# Side-chain recognition between a minibinder and a DUF4177 protein

The target was a DUF4177 domain-containing protein from an unclassified Hymenobacter, and its sequence may represent just one domain of that protein.

Target sequence: MHFLFCLRPWRTLLMGLLLALGSRPAAAQLLAPSLARSYDFLTVTMVESTAKSLSKLLIAPAFNGRTEIQLDAVAAFSPGSRLDQLRRNNEVLTQSLGELSSAGWELIQVAPATLPTDKDVSVTRYLFRKAKS

The binder was a 64-residue minibinder with three helices.

Starting design: ESLQQQFSRVFRQYQRAVEEQGEGSPESRRLKREAKRLLRRMIPQAEAEGNEEEAENLRELLAQ

This is the structural model for those sequences.
Amino acid sequence: MHFLFCLRPWRTLLMGLLLALGSRPAAAQLLAPSLARSYDFLTVTMVESTAKSLSKLLIAPAFNGRTEIQLDAVAAFSPGSRLDQLRRNNEVLTQSLGELSSAGWELIQVAPATLPTDKDVSVTRYLFRKAKS
Amino acid sequence: ESLQQQFSRVFRQYQRAVEEQGEGSPESRRLKREAKRLLRRMIPQAEAEGNEEEAENLRELLAQ
């Protein structure tokens, strides 16, 4: 009983710290931009679908001469193939993230998105920044 | 009801049957066969419309 009460202030402090960190970076960017570095921005949009023509990484602006990278279509009728295709798509994504990181791009946001009319398409957007030299 | 609408309906029924009964269930297998019959009819339609990218997507689905 006594040990559990001693740990409660610590948990409250950690939760408060996490909330403050999450909110303060956004507020600092809005309230004191004068010290912010100038940045370039890049987006990667991962689109996964049962249709091969929609299964792509979309990169804007072009990176290493590419604006699209082909992904595997996610199998509709074969669960074993589906897992292998998802794994290969993750490998392509991870490779692209590594190339971006090596070129100085910092991942700053990952957000899921759903197109209003395409319920069978999974979309995830990755936002990067890079300080201007 | 267009072939696309029929396929979408049957495919959703197939997904539900797999979730509820498993991929090997009699209903799941029947719905997969029905979905593939629709794919076989949709491919020549896509080819006649000049949409070769869609036709190739449909062939890849059919091969599963």
């Amino acid at each position: 009983m006594h040990f559990l009460f001693c740990l409660r202030p610590w948990r409250t402090l950690l939760m408060g710290l996490l909330l403050a960190l999450g909110s303060r970076p956004a507020a600092a960017q809005l309230l004191a931009p004068s010290l912010a570095r100038s940045y370039d921005f890049l987006t990667v949009t991962m689109v996964e679908s049962t249709a091969k023509s929609l299964s792509k990484l979309l990169i804007a602006p072009a990176f290493n001469g590419r604006t699209e990278i082909q992904l595997d279509a996610v199998a509709a009728f074969s669960p074993g193939s589906r897992l292998d295709q998802l794994r290969r798509n993750n490998e392509v994504l991870t490779q692209s993230l590594g190339e971006l990181s090596s070129a100085g791009w910092e991942l700053i946001q990952v957000a899921p998105a759903t197109l209003p009319t395409d319920k069978d398409v999974s979309v995830t957007r990755y936002l990067f920044r890079k300080a201007k030299s | 009801e267009s072939l696309q609408q029929q396929f979408s309906r049957v495919f959703r029924q197939y997904q539900r049957a797999v979730e509820e009964q498993g991929e090997g269930s009699p209903e799941s297998r029947r719905l997969k066969r029905e979905a593939k019959r629709l794919l076989r009819r949709m491919i020549p339609q896509a080819e006649a419309e000049g949409n070769e990218e869609e036709a190739e997507n449909l062939r890849e689905l059919l091969a599963q």

The site centred on two target loop segments, A73 to S78 and D118 to D120, together with T50 and A51, the helical residues K52, S53, P79 and R82, and the strand residue Q70. At the outset, binder residues F7, F11, Y14, K32, A35, L39 and Q64 gathered around target F77. Binder E23 lay against target P79, while binder E53 and N57 met target S53.

All structures and outcomes here are computational predictions, presumably reasonable but not measured. A script chose the mutations, which always refer to the binder. Each design was made from, and compared with, the running best, initially the starting design.

## 1. Q64A

Our model suggested that Q64A hindered recognition of the target. The binder's C-terminal glutamine had rested against target A75 and F77 and hydrogen-bonded to the backbone of A76 and F77. With alanine, the binder could not be placed reliably. A methyl group lacks the reach and the polar amide of glutamine, so the loop had plausibly lost an anchor. Q64 was retained.

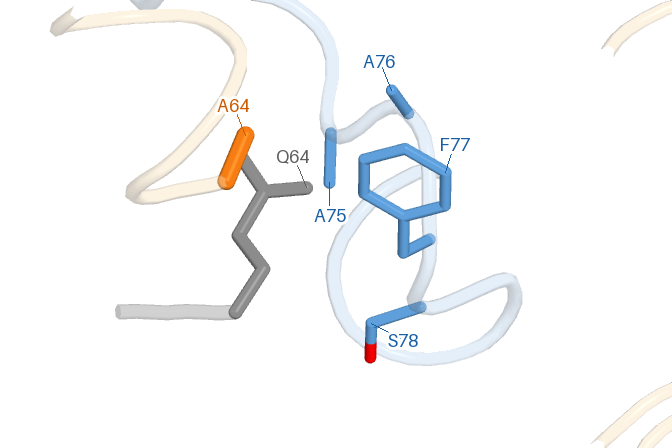
Q64A beside target A75, A76, F77 and S78, with the old side chain gray, the new one orange and target residues blue, as in all close-ups. These views use one predicted model apiece and draw its polar contacts as dashes; the text follows the consensus of the predictions, so the two can differ.

## 2. K32V+Q64L

The predicted effect of K32V+Q64L on binding, judged against the running best, was a reduction. K32, in helix 2, had lain along target F77 and hydrogen-bonded to its backbone, as had Q64. Neither new side chain could form such a bond, and the modelled complex became uncertain. The previous design cast suspicion on position 64, but the two effects could not be separated. Both mutations were dropped.

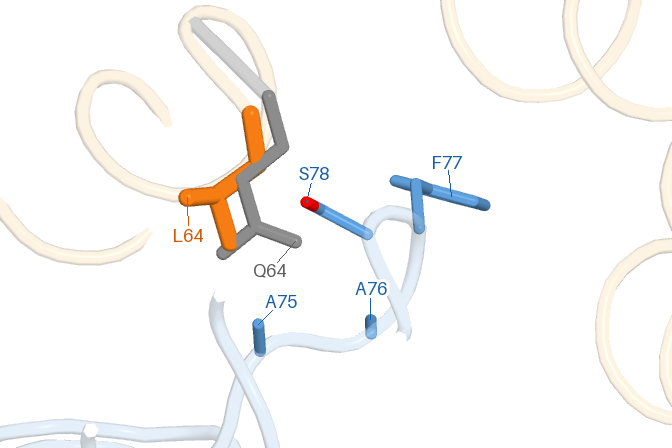
Q64L, overlaid on the earlier design's pose, near target A75, A76, F77 and S78.

## 3. Y14F+E23K

The entry for Y14F+E23K was unfavorable for predicted binding. Y14, in helix 1, had contacted target F77, and the loop residue E23 had contacted target P79. The pair removed a hydroxyl and reversed a charge. No dependable binding arrangement emerged to show which mattered, and the starting design stood.

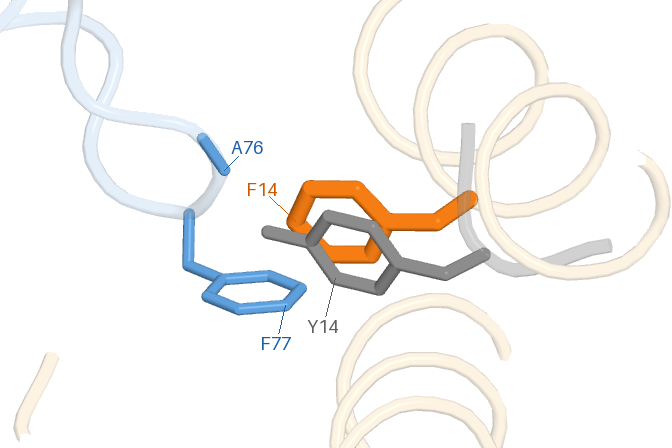
Y14F next to target A76 and F77.

## 4. E23P+E53D

Introducing E23P+E53D left the binder's predicted affinity about unchanged. Proline preserved the loop's contact with target P79, suggesting that this contact needed no charge. In helix 3, the shorter aspartate lost the contact that E53 had made with target S53, at no evident net cost. The pair was not adopted.

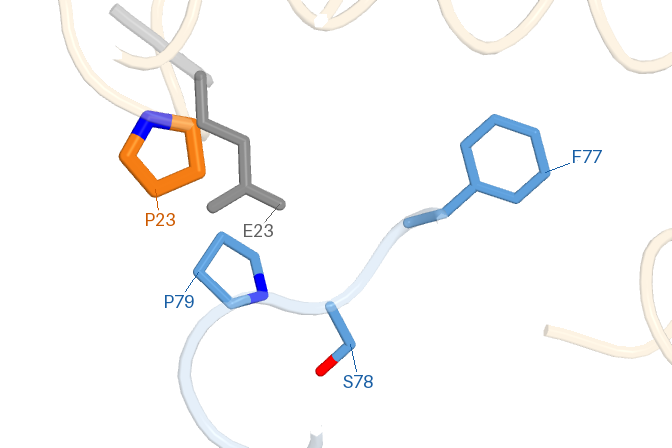
E23P with target F77, S78 and P79.

## 5. L39W

The L39W variant was predicted to be a worse binder than the running best. L39, in helix 2, had been among the side chains enclosing target F77, and with tryptophan the model found no convincing fit. The rigid indole may have crowded the space that the target's ring occupied. Leucine stayed.

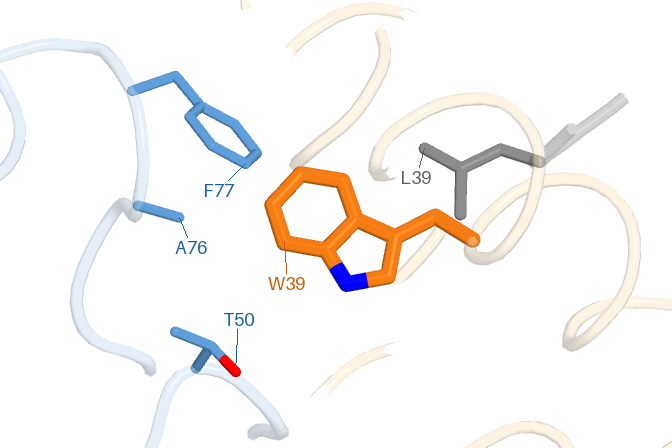
L39W near target T50, A76 and F77.

## 6. F11Y+K32H

Swapped into the running best, F11Y+K32H boosted predicted binding. In helix 1, Y11 kept the phenylalanine's contacts with target A76 and F77 and also reached D120. Tyrosine plausibly suited this border between nonpolar and charged surface, since it adds a polar tip to the same ring. H32 still lay against target F77 but lacked the lysine's backbone hydrogen bond, which was evidently dispensable here. Neither mutation could be credited alone, and both entered the running best.

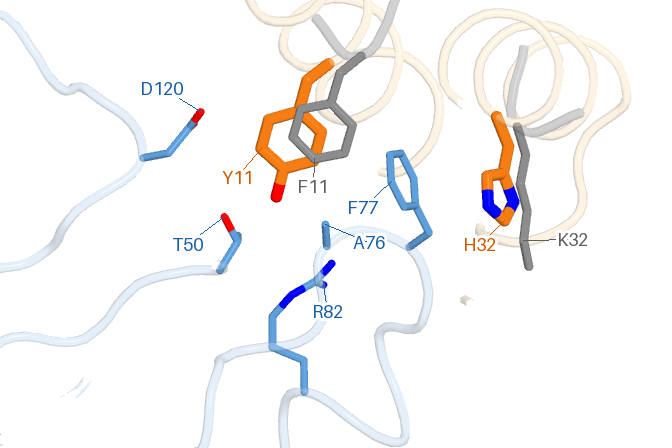
F11Y+K32H among target T50, A76, F77, R82 and D120.

## 7. L61I+Q64M

Our model suggested that L61I+Q64M severely hindered recognition. L61, in helix 3, had only grazed target T50, A76 and F77, whereas Q64 had hydrogen-bonded to the loop backbone. The variant's placement was unreliable. Methionine approximates glutamine's length without its amide, which again suggested a need for hydrogen bonding, although the β-branched isoleucine could also have disturbed the helix. Neither was kept.

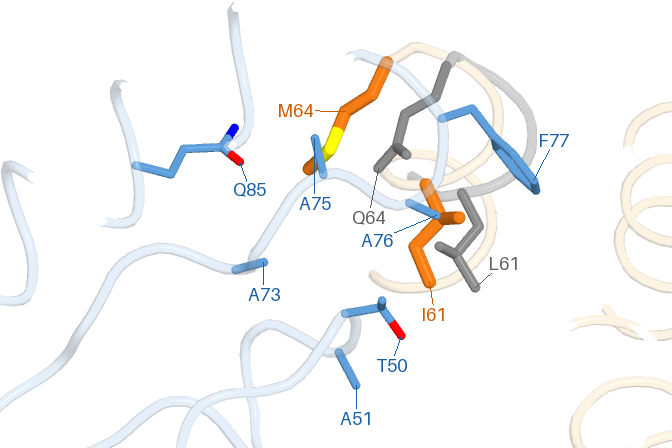
L61I+Q64M with nearby target residues including T50, A75, A76 and F77.

## 8. L58Q

The computed effect of L58Q on binding was an improvement. Neither leucine nor glutamine at this helix 3 position touched the target consistently. Elsewhere, binder S8 gained a hydrogen bond to the backbone of target D118 and Y11 reached target T50, while Y14 lost a hydrogen bond to the backbone of target F77. The benefit was presumably indirect, perhaps a small resettling of the helices, but the contacts did not establish its cause. L58Q was carried forward.

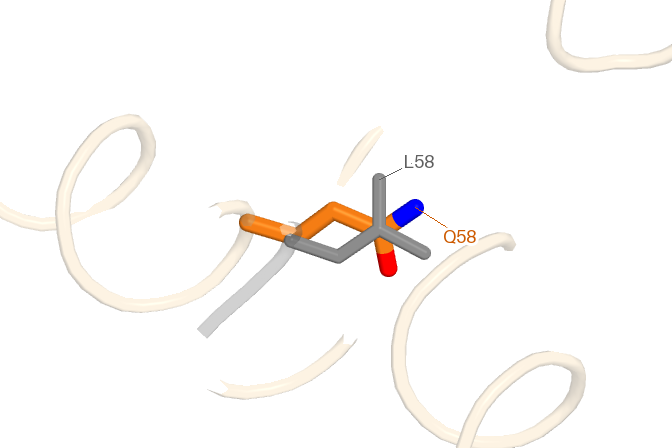
L58Q, with no target residue close enough to be drawn.

## 9. Q4N+A35P

The entry for Q4N+A35P was strongly unfavorable for predicted binding. Q4, early in helix 1, had touched target D118, and A35, within helix 2, had touched target F77. The variant yielded no trustworthy complex. Asparagine shortened the reach of position 4, while proline removed a backbone NH needed for regular helical hydrogen bonding. Either could have contributed, and both were discarded.

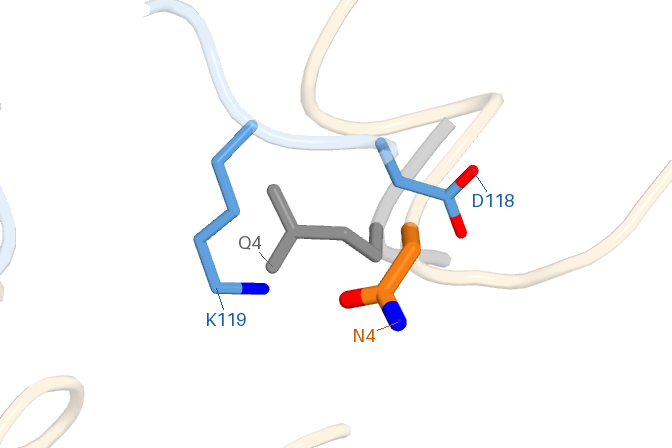
Q4N beside target D118 and K119.

## 10. A35P

Introducing A35P alone sharply decreased predicted affinity. Proline still touched target F77, as did binder K36 now, and Y11 gained hydrogen bonds to target R82 and the A76 backbone. These contacts did not explain the decline; strain in helix 2 was a reasonable inference. Proline was thus sufficient for a loss like the previous one, leaving the effect of Q4N unknown. The running best kept A35.

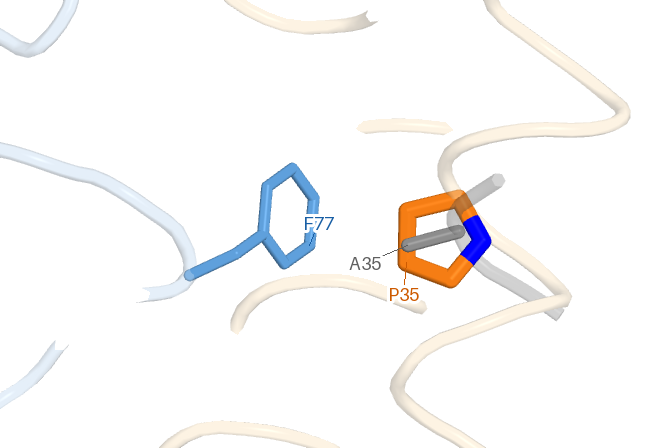
A35P against target F77.

## 11. Y14W+Q15I

The Y14W+Q15I variant was predicted to be a better binder than the running best. W14 maintained contact with target F77 using a broader aromatic face. Next to it in helix 1, I15 brushed target R82, where glutamine had brushed D120.

The binder also shifted on the target. Its Q4 gained a hydrogen bond to target T50 and contact with A51, and its F7 reached T50. In exchange, binder S8, Y11 and E23 lost their links to target D118, D120 and P79, respectively. The gain may have come from this reseating as much as from either side chain. Both mutations were kept.

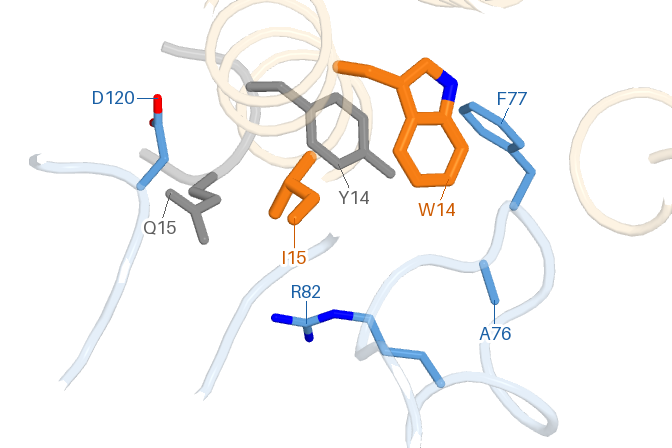
Y14W+Q15I near target A76, F77, R82 and D120.

## 12. A35K+L61A

Swapped into the running best, A35K+L61A greatly impaired predicted binding. A35 had adjoined target F77, and L61 by now lay against target A75, A76 and F77. The model could not settle on a position for the variant. A long, positive side chain beside the target's ring, the loss of leucine's nonpolar surface, or both might have been responsible. The pair was set aside.

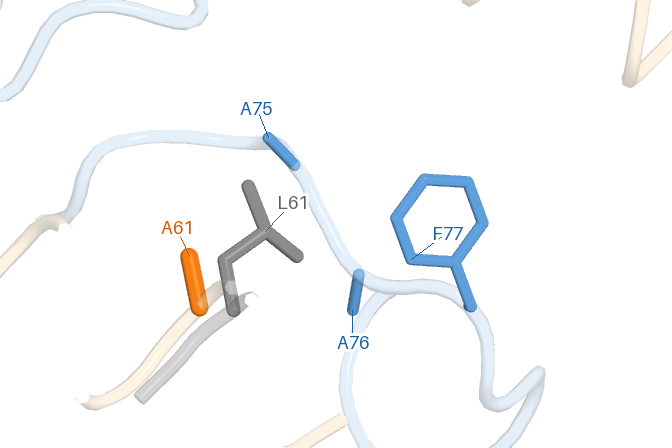
L61A, superimposed on the earlier design's pose, by target A75, A76 and F77.

## 13. E1M+A35D+N57F

Our model suggested that E1M+A35D+N57F enhanced recognition. In helix 3, N57 had been touching target K52; phenylalanine kept that contact and extended to A73 and A75. Alanine methyls and the aliphatic stem of a lysine are natural partners for a nonpolar ring, making N57F a plausible but unproven source of the gain.

D35 remained against target F77, so this position could accommodate more than alanine, and even a charge. The N-terminal residue had no persistent target contact before or after, and Y11 lost touch with target T50. All three mutations were carried forward.

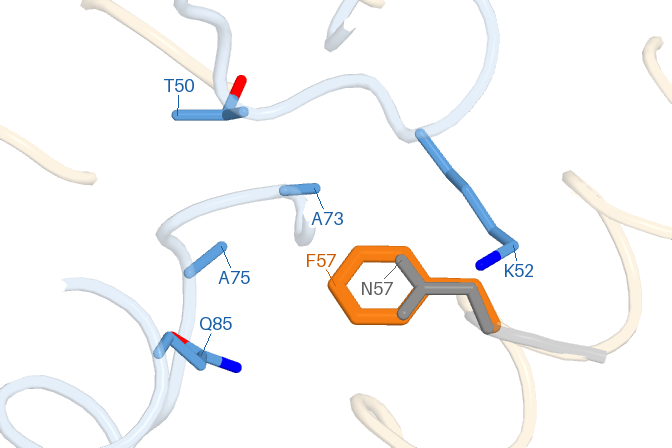
N57F amid target T50, K52, A73, A75 and Q85.

## 14. E53M+Q64R

The predicted effect of E53M+Q64R on binding was a large reduction. Binder E53 had contacted target K52, and Q64 had touched target F77 and hydrogen-bonded to its backbone. No credible docking remained. Methionine removed a negative charge beside a lysine, while arginine, though a hydrogen-bond donor, differs from glutamine in length and charge. The cause stayed unresolved and the running best was unchanged.

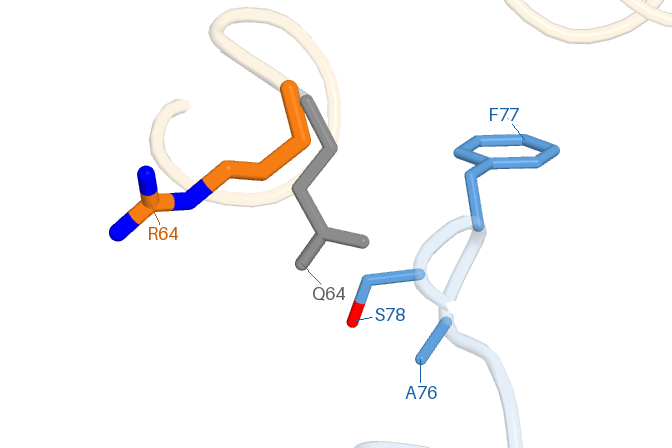
Q64R, placed on the earlier design's pose, near target A76, F77 and S78.

## 15. E23L+N51R+F57Y

The entry for E23L+N51R+F57Y was strongly unfavorable for predicted binding. The binder's loop residues E23 and N51 had only skimmed target F77 and S53, respectively, whereas F57 had sat against target K52, A73 and A75. The variant's geometry on the target was uncertain. A hydroxyl may have fitted poorly by the alanines, or the new arginine may have been repelled by target K52. None of the mutations was retained.

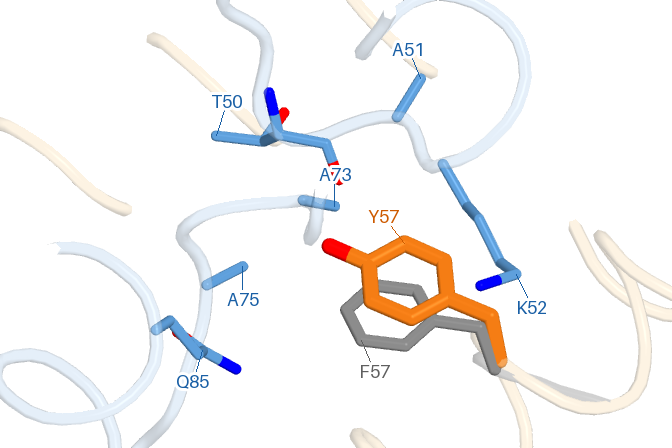
F57Y, overlaid on the earlier design's pose, with target residues including K52, A73 and A75.

## 16. Y11V+F57H

Introducing Y11V+F57H markedly decreased predicted affinity. Y11 had spanned target A75, A76 and F77 and hydrogen-bonded to the A76 backbone, but valine touched only T50. H57 kept target K52 and A73 and gained a hydrogen bond to the T50 backbone, yet lost A75. Both mutations withdrew contact from the loop bearing F77, which the new bond apparently could not offset. Y11 and F57 stayed.

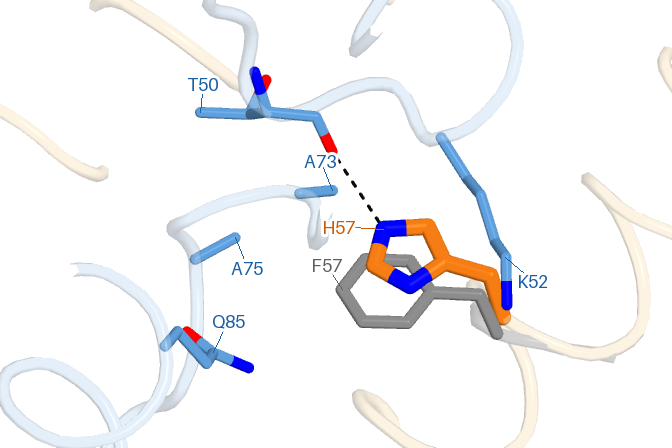
F57H among target T50, K52, A73, A75 and Q85.

## 17. H32V+E53Q

The H32V+E53Q variant was predicted to be a better binder than the running best. V32 continued to contact target F77 and Q53 to contact target K52, so neither contact required a ring or a negative charge from the binder. Binder F7 gained target A75, and Y11 gained T50 and V74. Binder Q5 lost a hydrogen bond to the target T117 backbone, and Q64 no longer lay against F77, though it kept its backbone bond.

A closer fit of helix 1 may have explained the gain, and both mutations were adopted. Valine's acceptability here also pointed toward Q64L as the liability in design 2, although the background differed.

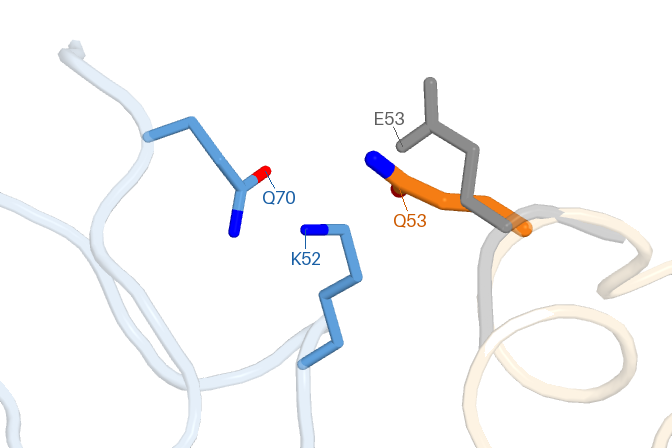
E53Q beside target K52 and Q70.

## 18. K36N+L61T+Q64R

Swapped into the running best, K36N+L61T+Q64R impaired predicted binding. In helix 2, asparagine only grazed target F77, against which K36 had rested. T61 touched target F77 in place of A75. R64 lost the glutamine's backbone hydrogen bond and found no lasting target partner, and binder L39 also lost contact with F77. Together the mutations appeared to loosen the enclosure of that ring, and they were not kept.

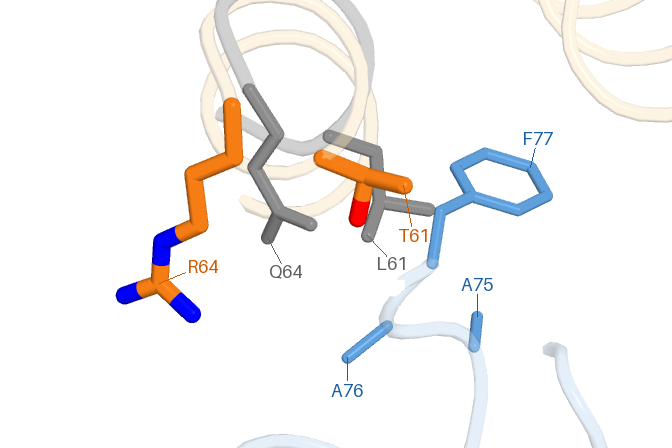
L61T+Q64R near target A75, A76 and F77.

## What the target asks of a binder

Design 17 was the best overall, with a confidently modelled interface and far better predicted binding than the start. It carried E1M, F11Y, Y14W, Q15I, K32V, A35D, E53Q, N57F and L58Q.

Final design: MSLQQQFSRVYRQWIRAVEEQGEGSPESRRLVREDKRLLRRMIPQAEAEGNEQEAEFQRELLAQ

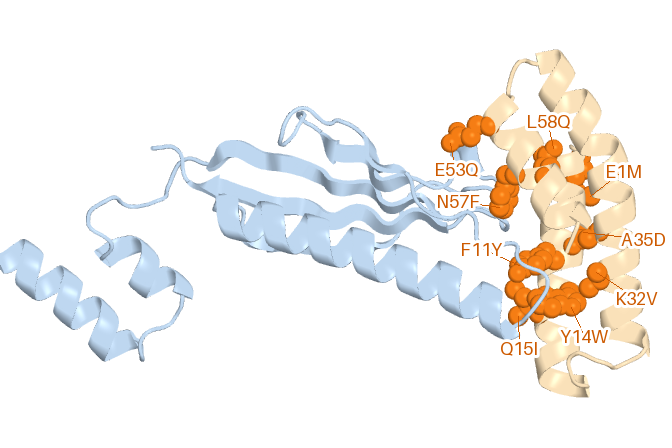
The final complex, with the target pale blue, the binder pale orange and side chains that differ from the start as orange spheres.

The predictions favored enclosing target F77 with aromatic side chains at binder positions 7, 11 and 14 and with V32, D35, K36 and L39 from helix 2. Y11 ran along the target loop and bonded to the A76 backbone, while W14 extended to S78 and P79. In helix 3, the favored choices were phenylalanine at 57, against target K52, A73 and A75, and leucine at 61, against A75. Most of these preferences came from combined mutations or from contacts alone.

Polar side chains completed the modelled interface. Binder Q4 and S8 hydrogen-bonded to target T50, Q5 to D118, and E54 to S53 and the K52 backbone, while R12 formed a salt bridge with target D120. Glutamine was favored at 64, where it bonded to the target F77 backbone, and at 58, away from direct contact.

The predictions argued most directly against proline at 35, tryptophan at 39 and alanine at 64; indeed, every design that replaced Q64 fared worse. With less certainty, they disfavored shrinking Y11, replacing L61 or putting a more polar ring at 57.